The target is the biotin carboxyl carrier protein of acetyl-CoA carboxylase from Caldisericota bacterium.

Target sequence: MKENILIKIFDSAYSLMLEENLVELTWESKSERIYIRRKRESSKNLPKIEKIGEKKVEEEEKEEKGRDFVRSPINGFFYRSPSPGAPPFVDVPCEVKKGQTLCIIEAMKVMNEIKAEKDMRILRVLVENGKEVKEGQELFEIE

Starting nanobody, numbered sequentially along the chain: EVQLVESGGGLVQAGGSLRLSCVASGIELENRWNAWYRQPPGNERDWVATIISDTTYYADSVKGRFTVSRDNAKNTLYLQMNSLEPEDTATYYCWDYREDIWGQGTLVTVSS

Here is the predicted structure of the unmutated complex.
């Protein structure tokens, strides 16, 4: 009951501590250790506990292979909508069909529509509207 | 030089239709990113419709009633507006992304 909420809170706080190098999180949780102030941990922590340590067999397909990305084919500027002031092409999370426009990459004032290569579910948009992207850069996380 | 000139606006009764034209000079519209916007009296300019190459996009408020198209031979962008409502009253502008230019607008007034 209360543990599912506490665990989620601690997981979030732990991630934040790693990200921000915080030193004053004085939570004392049992199995998570999140309670202390961490100093520099962690090693991205990720390679140790999350995947490698114990269950790469059970989740690795889902966490590494089960997620795929739509990438930019060129350098340019990323636009989420068909025009300034218009709603975005995809309002994530959402399902899209092959051929559906996901975004526009503008290069040298030429607009390149990026269309879904297959039916897919868009989970997240990884780039802010109007920001520069490089060839190969991940634009959307999909499944 | 490079210009976009809108025309076809006017007074029309609710339920009526109008076809706006945007004639381009100094550029060729083929395969460009063009759009129609409108500015209702006292309000900000709102997006209406976009055409990128052969793909068209519409604001929800006009979907099914308005159609954007382009005639490359006449170098003209069109906005066919059907089933007009008083809320469609606005000055309508044609826009070209590449040159980042607007026309001077054409006023559409929809009355009962």
């Amino acid at each position: 009951m209360k543990e599912n909420i506490l665990i989620k809170i601690f997981d979030s706080a732990y991630s934040l501590m790693l990200e921000e190098n915080l030193v004053e999180l004085t939570w004392e949780s049992k199995s998570e250790r999140i309670y202390i102030r961490r100093k520099r941990e962690s090693s991205k922590n990720l390679p140790k506990i999350e995947k490698i340590g114990e269950k790469k067999v059970e989740e690795e397909e889902k966490e590494e292979k089960g997620r795929d990305f739509v990438r930019s084919p060129i350098n340019g500027f990323f636009y989420r909508s068909p025009s300034p002031g218009a709603p975005p092409f995809v309002d994530v999370p959402c399902e899209v069909k092959k051929g559906q426009t996901l975004c526009i990459i503008e290069a040298m004032k030429v607009m390149n529509e990026i269309k879904a290569e297959k039916d897919m579910r868009i989970l997240r948009v990884l780039v802010e509207n109007g920001k520069e992207v490089k060839e190969g850069q991940e634009l959307f996380e999909i499944e | 030089e490079v210009q976009l000139v809108e025309s076809g606006g006017g007074l029309v009764q609710a339920g009526g239709s109008l076809r706006l034209s945007c004639v381009a000079s100094g550029i060729e519209l083929e395969n460009r990113w063009n759009a129609w916007y409108r500015q209702p009296p006292g309000n900000e300019r709102d997006w209406v419709a976009t055409i990128i190459s052969d793909t068209t996009y519409y604001a929800d408020s006009v979907k099914g009633r308005f159609t954007v198209s382009r005639d490359n031979a006449k170098n003209t962008l069109y906005l066919q507006m059907n089933s007009l409502e008083p809320e469609d009253t606005a000055t309508y502008y044609c826009w070209d992304y590449r040159e980042d230019i607007w026309g001077q607008g054409t006023l559409v007034t929809v009355s009962s």

Nothing here was measured experimentally: the structures and the effects on binding are all computational predictions.

## Mutant 1: Y57K

In the starting nanobody, our reference, Tyr57 of CDR2 rests against the target's Pro82 and Phe89 and hydrogen-bonds to Thr101 and Glu113. Can lysine take its place?

Prediction: Y57K is predicted to destabilize the complex. No reliable pose emerges. Lysine could pair with Glu113, but probably cannot replace the ring's packing.

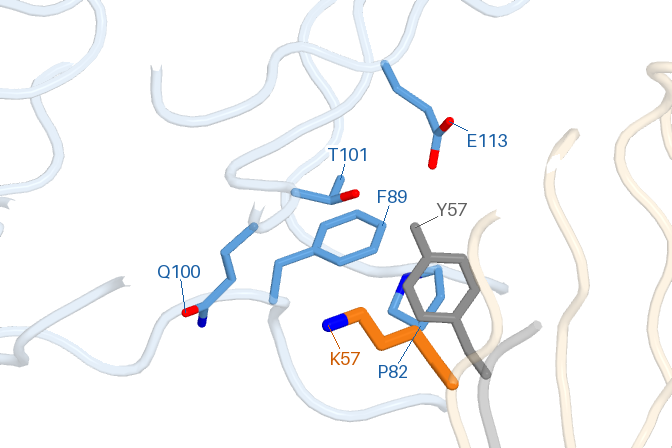
Y57K near the target's Pro82, Phe89, Thr101 and Glu113, with the old side chain gray, the new one orange and target residues blue. Dashes in these pictures mark polar contacts in a single prediction; the text counts only contacts that most of the models share.

## Mutant 2: T50I

Thr50 of CDR2 touches the target's Pro82 and hydrogen-bonds to Ser83. What does isoleucine do here?

Prediction: Strong destabilization is expected, and the binder's placement becomes uncertain. Isoleucine is larger and has no hydroxyl, so crowding or the missing hydrogen bond may be responsible.

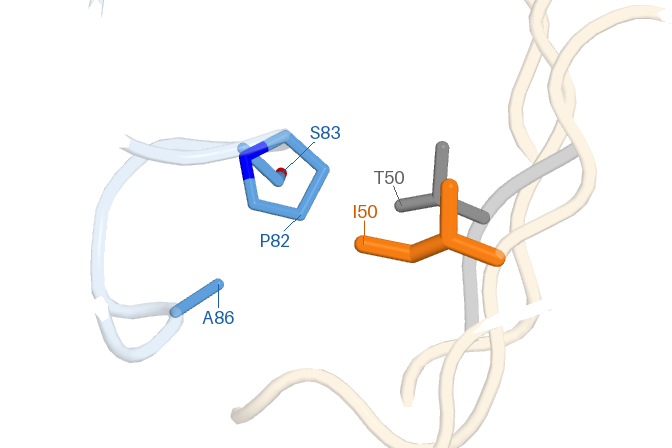
T50I beside the target's Pro82, Ser83 and Ala86.

## Mutant 3: Y57F

Tyr57's hydroxyl bonds to the target's Thr101 and Glu113. What if only the ring remains?

Prediction: Computed stability is about unchanged, so the reference stays. Phe57 contacts the target's Pro82, Phe89 and Thr101, while the binder's Thr50 gains a hydrogen bond to the Pro82 backbone. In this background, the ring seems sufficient.

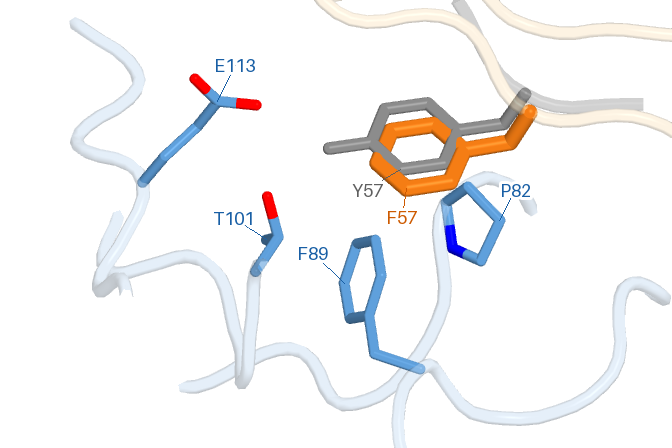
Y57F with the target's Pro82, Phe89, Thr101 and Glu113.

## Mutant 4: Y57V

Tyr57's ring lies against the target's Pro82 and Phe89. Will a small hydrophobic side chain serve?

Prediction: Valine is predicted to destabilize the complex, leaving no dependable pose. It is probably too short to cover that surface.

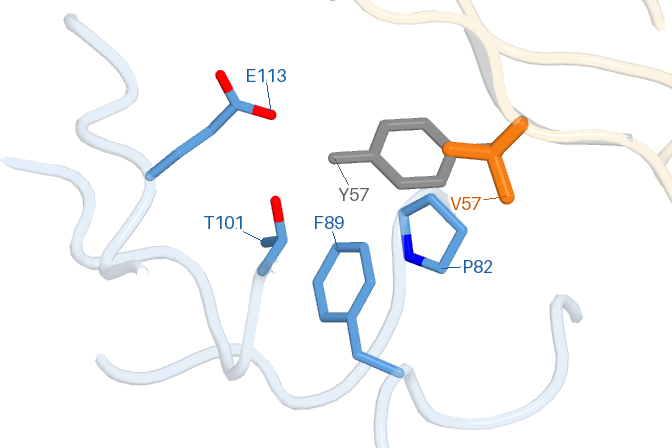
Y57V laid onto the earlier pose, near the target's Pro82, Phe89, Thr101 and Glu113.

## Mutant 5: T55R

Thr55 of CDR2 only grazes the target's Glu113 and Lys115. How does a positive charge fare there?

Prediction: The modelled complex is about as stable as the reference, which is kept. Arg55 forms a salt bridge with Glu113 but sits near Lys115, so attraction and repulsion may cancel. The binder's Tyr97 also picks up the target's Tyr79.

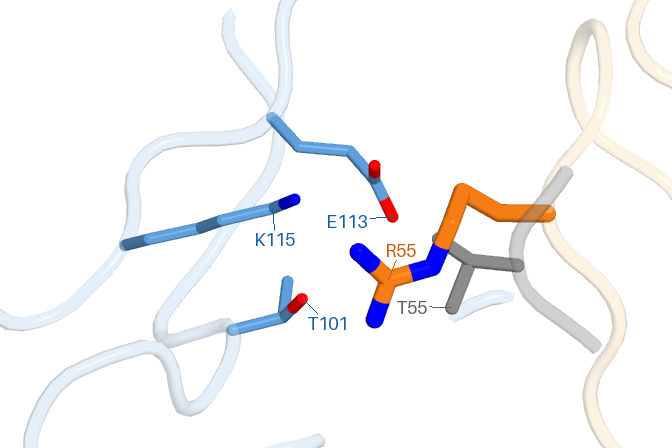
T55R with the target's Thr101, Glu113 and Lys115.

## Mutant 6: T55D

Thr55 lies at the edge of the target's oppositely charged Glu113 and Lys115. How does a negative charge fare?

Prediction: T55D is predicted to stabilize the complex greatly and becomes the reference. Asp55 forms a salt bridge with Lys115, and the binder's Thr50 gains a hydrogen bond to the target's Pro82 backbone. The bridge apparently outweighs contact with the like-charged Glu113.

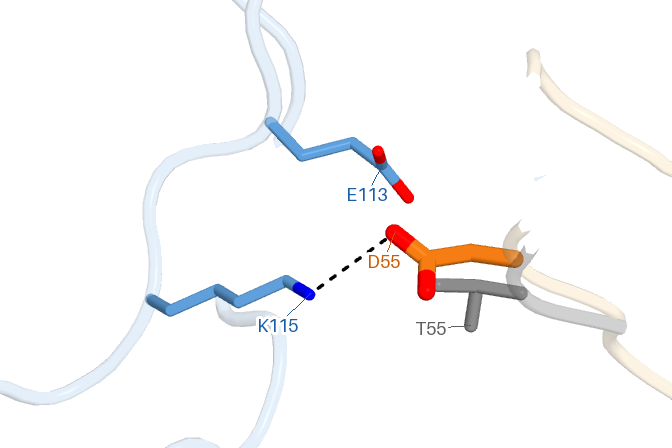
T55D with the target's Glu113 and Lys115.

## Mutant 7: Y57R

Tyr57 now packs against the target's Pro82, Phe89 and Thr101, still bonding to Thr101 and Glu113. Can arginine do that job?

Prediction: The model indicates marked destabilization and gives no trustworthy pose. As with lysine, a flexible, charged chain seems a poor substitute for the ring.

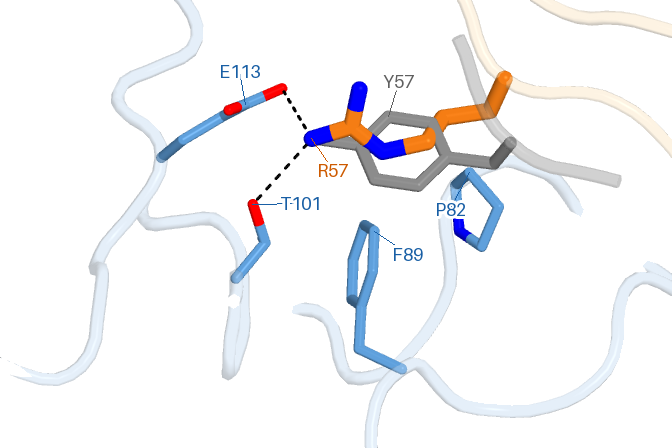
Y57R near the target's Pro82, Phe89, Thr101 and Glu113.

## Mutant 8: W33I, D55E, Y57K

Trp33 of CDR1 hydrogen-bonds to the target's Pro82 backbone and contacts Pro82, Ile104 and Met111. Asp55 pairs with the target's Lys115, and Tyr57 covers Pro82 and Phe89. What happens when all three change?

Prediction: Together they are predicted to destabilize the complex severely, and the pose is unresolved. Y57K was unfavorable alone, but each mutation's share here is unknown.

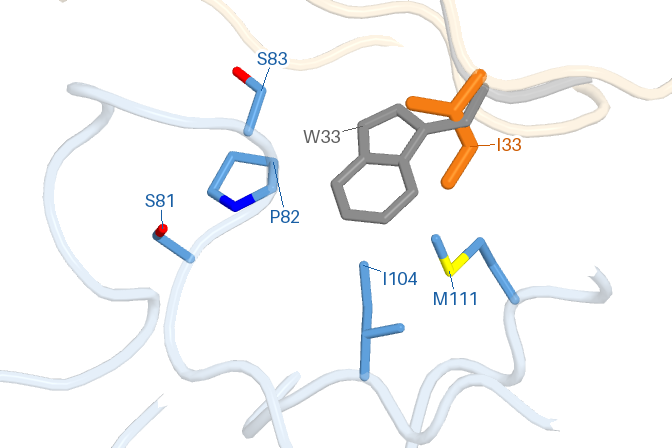
W33I near the target's Pro82, Ser83, Ile104 and Met111.

## Mutant 9: D55N

Asp55 pairs with the target's Lys115 while lying close to Glu113. What follows if it keeps its shape but loses its charge?

Prediction: Computed stability falls sharply. Asn55 hydrogen-bonds to Glu113, but the salt bridge disappears, as does the binder's Tyr57 packing against the target's Thr101. This suggests that the charge matters more than the shape.

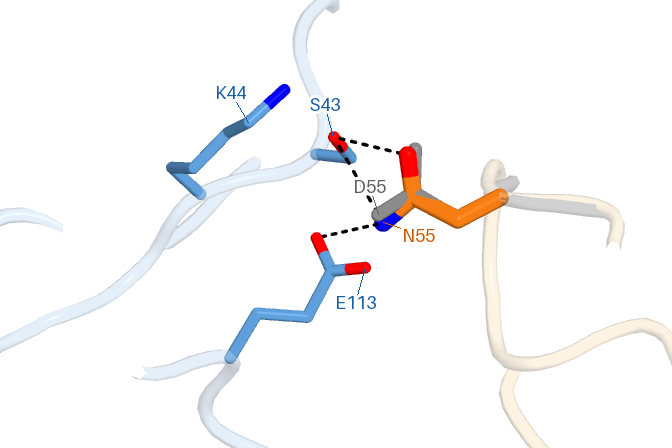
D55N, with the old binder laid onto the new pose, near the target's Ser43, Lys44 and Glu113.

## Mutant 10: Y57F

Tyr57 still hydrogen-bonds to the target's Thr101 and Glu113. How does phenylalanine behave with Asp55 present?

Prediction: This time it is predicted to destabilize the complex. The ring's packing persists, but the hydroxyl's bonds are gone and the binder's Ile52 loses touch with Glu113. The hydroxyl's value evidently depends on the surrounding residues.

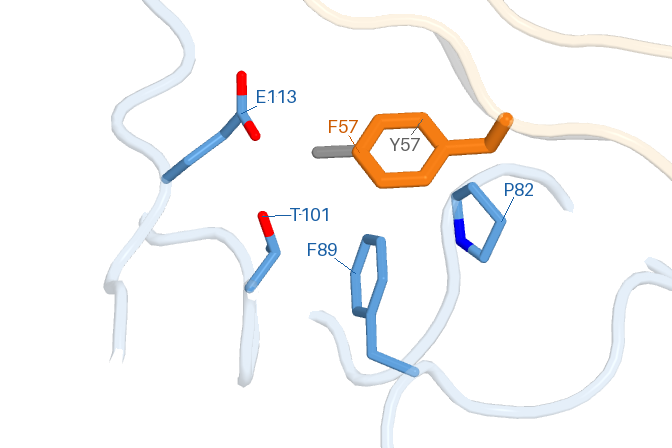
Y57F, with the old binder laid onto the new pose, near the target's Pro82, Phe89, Thr101 and Glu113.

## Mutant 11: W33A, I52Y, Y57F

Trp33 and CDR2's Ile52 both contact the target's Ile104 and Met111, while Tyr57 bonds to Thr101 and Glu113. What comes of redistributing their bulk?

Prediction: A large destabilization is expected. Ala33 scarcely reaches Met111, Tyr52 meets Met111 and Glu113 but misses Ile104, and Phe57 keeps only its packing. New contacts from the binder's Tyr97 to the target's Glu106 and Lys109 apparently cannot compensate.

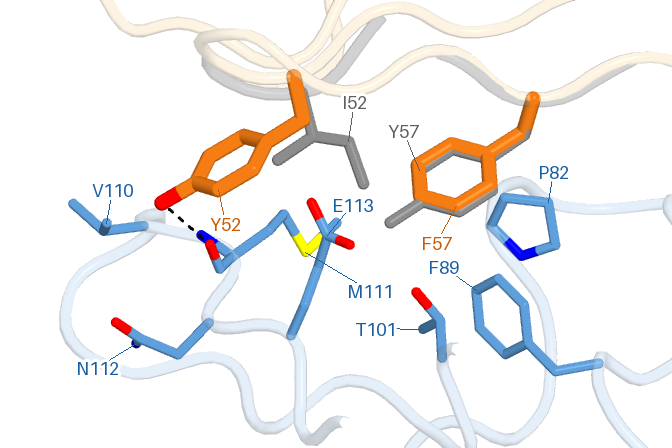
I52Y and Y57F, with the old binder laid onto the new pose, near the target's Pro82, Phe89, Met111 and Glu113.

## Mutant 12: W33E, I52H, W95L

Trp33 and Ile52 cover the target's Ile104 and Met111, and Trp95 of CDR3 leans on Pro84. How does this trio of replacements fare?

Prediction: The complex is predicted to be far less stable, with no clear binding geometry. Polar groups may suit the hydrophobic patch poorly, though no mutation is tested separately.

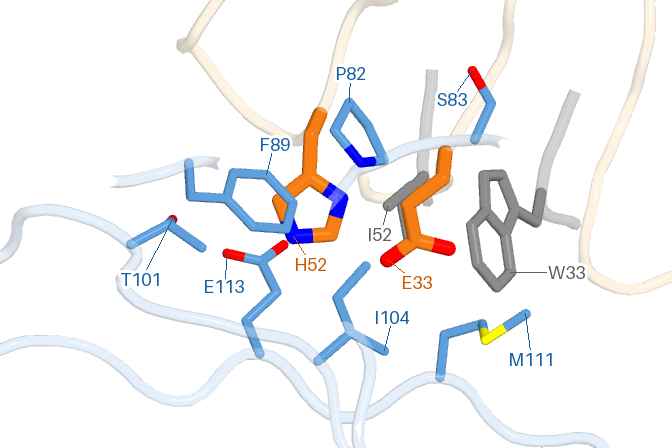
W33E and I52H near the target's Pro82, Ile104, Met111 and Glu113.

## Mutant 13: Y97R

Tyr97 of CDR3 touches the target's Met111. What does arginine offer?

Prediction: Modelled stability hardly moves, and the reference is retained. Arg97 packs against and hydrogen-bonds to the target's Tyr79 and forms a salt bridge with Glu106. However, both it and the binder's Ile52 are now off Met111, perhaps an even trade.

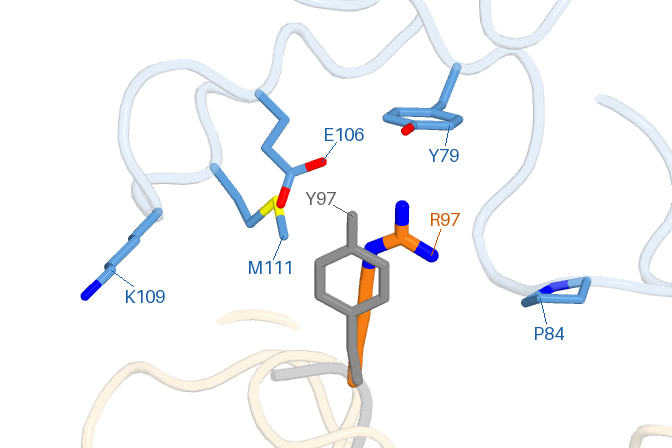
Y97R with the target's Tyr79, Glu106 and Met111.

## Mutant 14: W33A, Y97R, R98P

Trp33 contacts the target's Pro82, Ile104 and Met111, Tyr97 touches Met111, and CDR3's Arg98 just brushes Lys109. What if they change together?

Prediction: This mutant is predicted to stabilize the complex and becomes the reference. Ala33 touches Met111, Arg97 lies against the target's Tyr79, Pro84 and Met111, and Pro98 meets Glu106 and Lys109. The binder's Asn31 gains contact with the target's Val110 and a backbone hydrogen bond to Met111, although its Trp47 and Thr50 lose some contacts around Pro82. Removing tryptophan may make room for arginine, but the credit belongs to the combination.

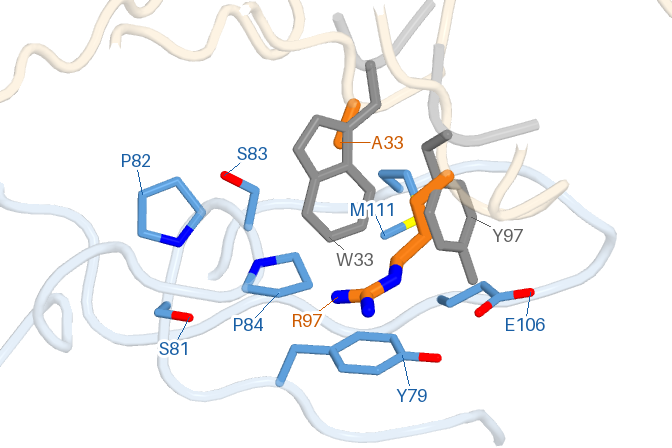
W33A and Y97R with the target's Tyr79, Pro82, Pro84 and Met111.

## Mutant 15: R32W

Arg32 of CDR1 makes only glancing contact with the target's Lys109 and Met111. What does a large ring do here?

Prediction: R32W is expected to destabilize the complex substantially. Trp32 packs against both residues, but the binder's Asn31 and Ala33 lose their hold on Met111, and Asn31 leaves the target's Val110. The ring probably displaces its own loop.

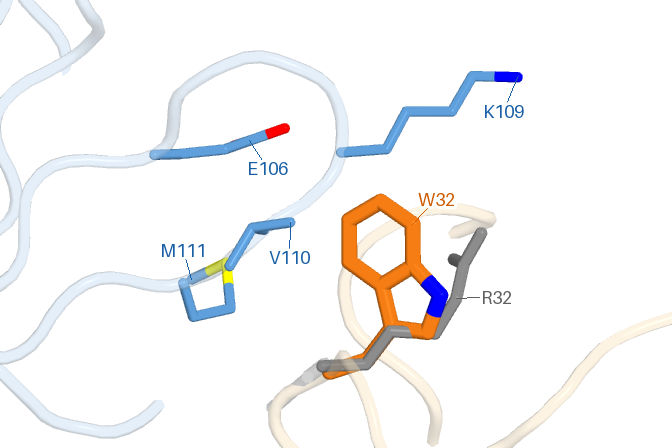
R32W with the target's Lys109, Val110 and Met111.

## Mutant 16: R32K, D55N, R97T

Arg32 skims the target's Lys109 and Met111, Asp55 pairs with Lys115, and Arg97 spans Tyr79, Pro84 and Met111. How do these three replacements combine?

Prediction: Strong destabilization is computed. Lys32 remains peripheral, Asn55 bonds to the target's Glu113 instead of Lys115, and Thr97 retains only Met111. The lost salt bridge likely contributes, since D55N alone was costly.

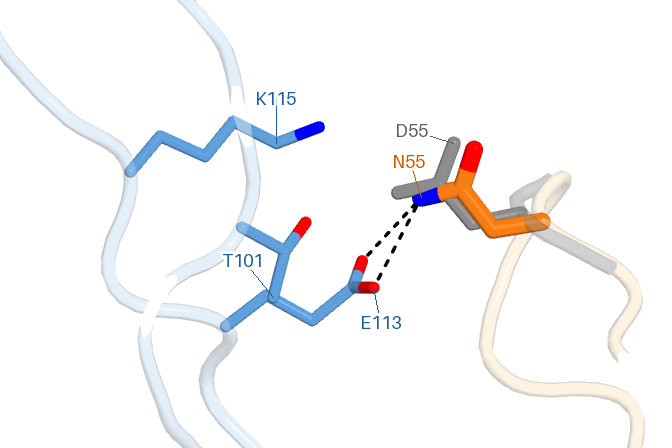
D55N with the target's Thr101, Glu113 and Lys115.

## Mutant 17: N34V

Asn34 of CDR1 has no persistent contact with the target. Does valine make a difference?

Prediction: N34V is predicted to stabilize the complex and is carried forward. Val34 also stays clear of the target. The binder's Trp47 regains packing against the target's Pro82 and Ser83, and Arg97 hydrogen-bonds to the Pro82 backbone, while Asn31's contacts and a bond from framework Tyr37 to Ser83 are lost. The effect is presumably indirect, and the contacts alone do not explain it.

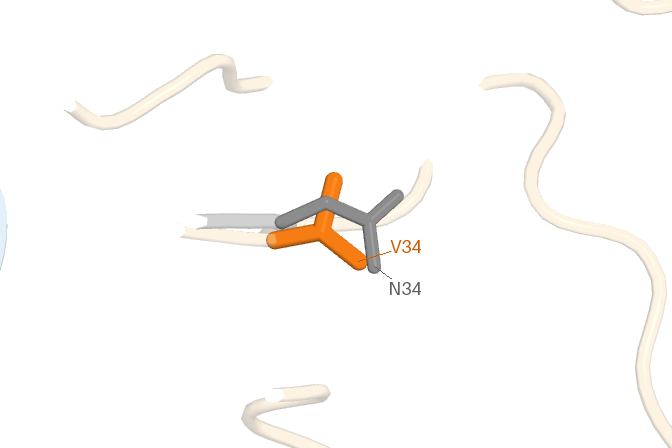
N34V, with the old binder laid onto the new pose and no target residue close enough to draw.

## Mutant 18: D55L

Asp55 still touches the target's Glu113 and pairs with Lys115. How does a hydrophobic residue of similar size compare?

Prediction: Leucine is predicted to destabilize the complex greatly. It touches Glu113 but cannot form the salt bridge. Extra packing by the binder's Ile52, Arg97 and Pro98 seemingly fails to offset that loss.

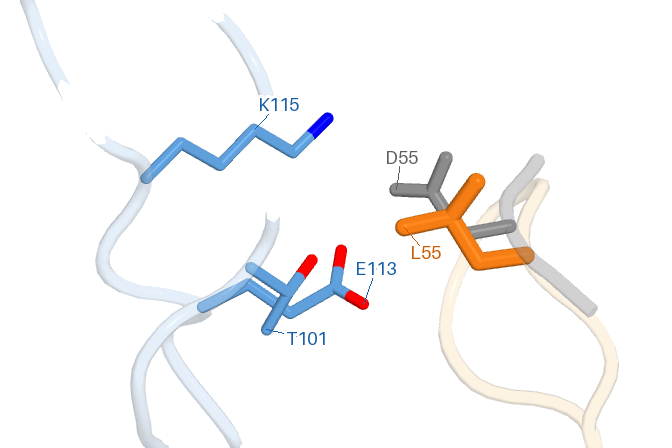
D55L with the target's Thr101, Glu113 and Lys115.

## What the predictions favor

The best design is mutant 17, carrying W33A, N34V, T55D, Y97R and R98P. It has a confidently modelled interface and is predicted to form a far more stable complex than the starting nanobody.

Final sequence: EVQLVESGGGLVQAGGSLRLSCVASGIELENRAVAWYRQPPGNERDWVATIISDDTYYADSVKGRFTVSRDNAKNTLYLQMNSLEPEDTATYYCWDRPEDIWGQGTLVTVSS

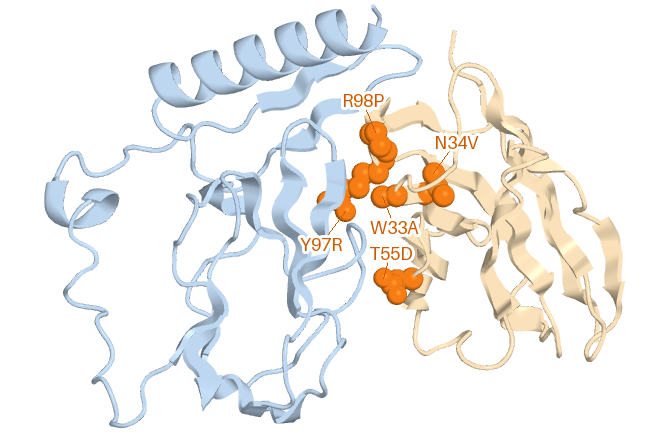
The final complex, with the target pale blue, the binder pale orange and the mutated side chains as orange spheres.

The predictions favor a binder that covers the target's loop from Pro82 to Pro87. Binder residues Tyr37, Trp47 and Trp95 supply aromatic packing or hydrogen bonding there, though none was varied alone. The small, hydroxyl-bearing Thr50 bonds to the target's Ser83, and Ile52 covers Ile104.

The clearest preferences lie in CDR2: aspartate at 55 to pair with the target's Lys115, and tyrosine at 57 to pack against Pro82 and Phe89 while bonding to Thr101 and Glu113. Near the target's Met111, the binder's Ala33 and Arg97 are favored as a set with Pro98, and valine at 34 appears to help indirectly.

The predictions argue against neutralizing Asp55, replacing Tyr57 with a small or positively charged residue, and placing isoleucine at 50 or tryptophan at 32.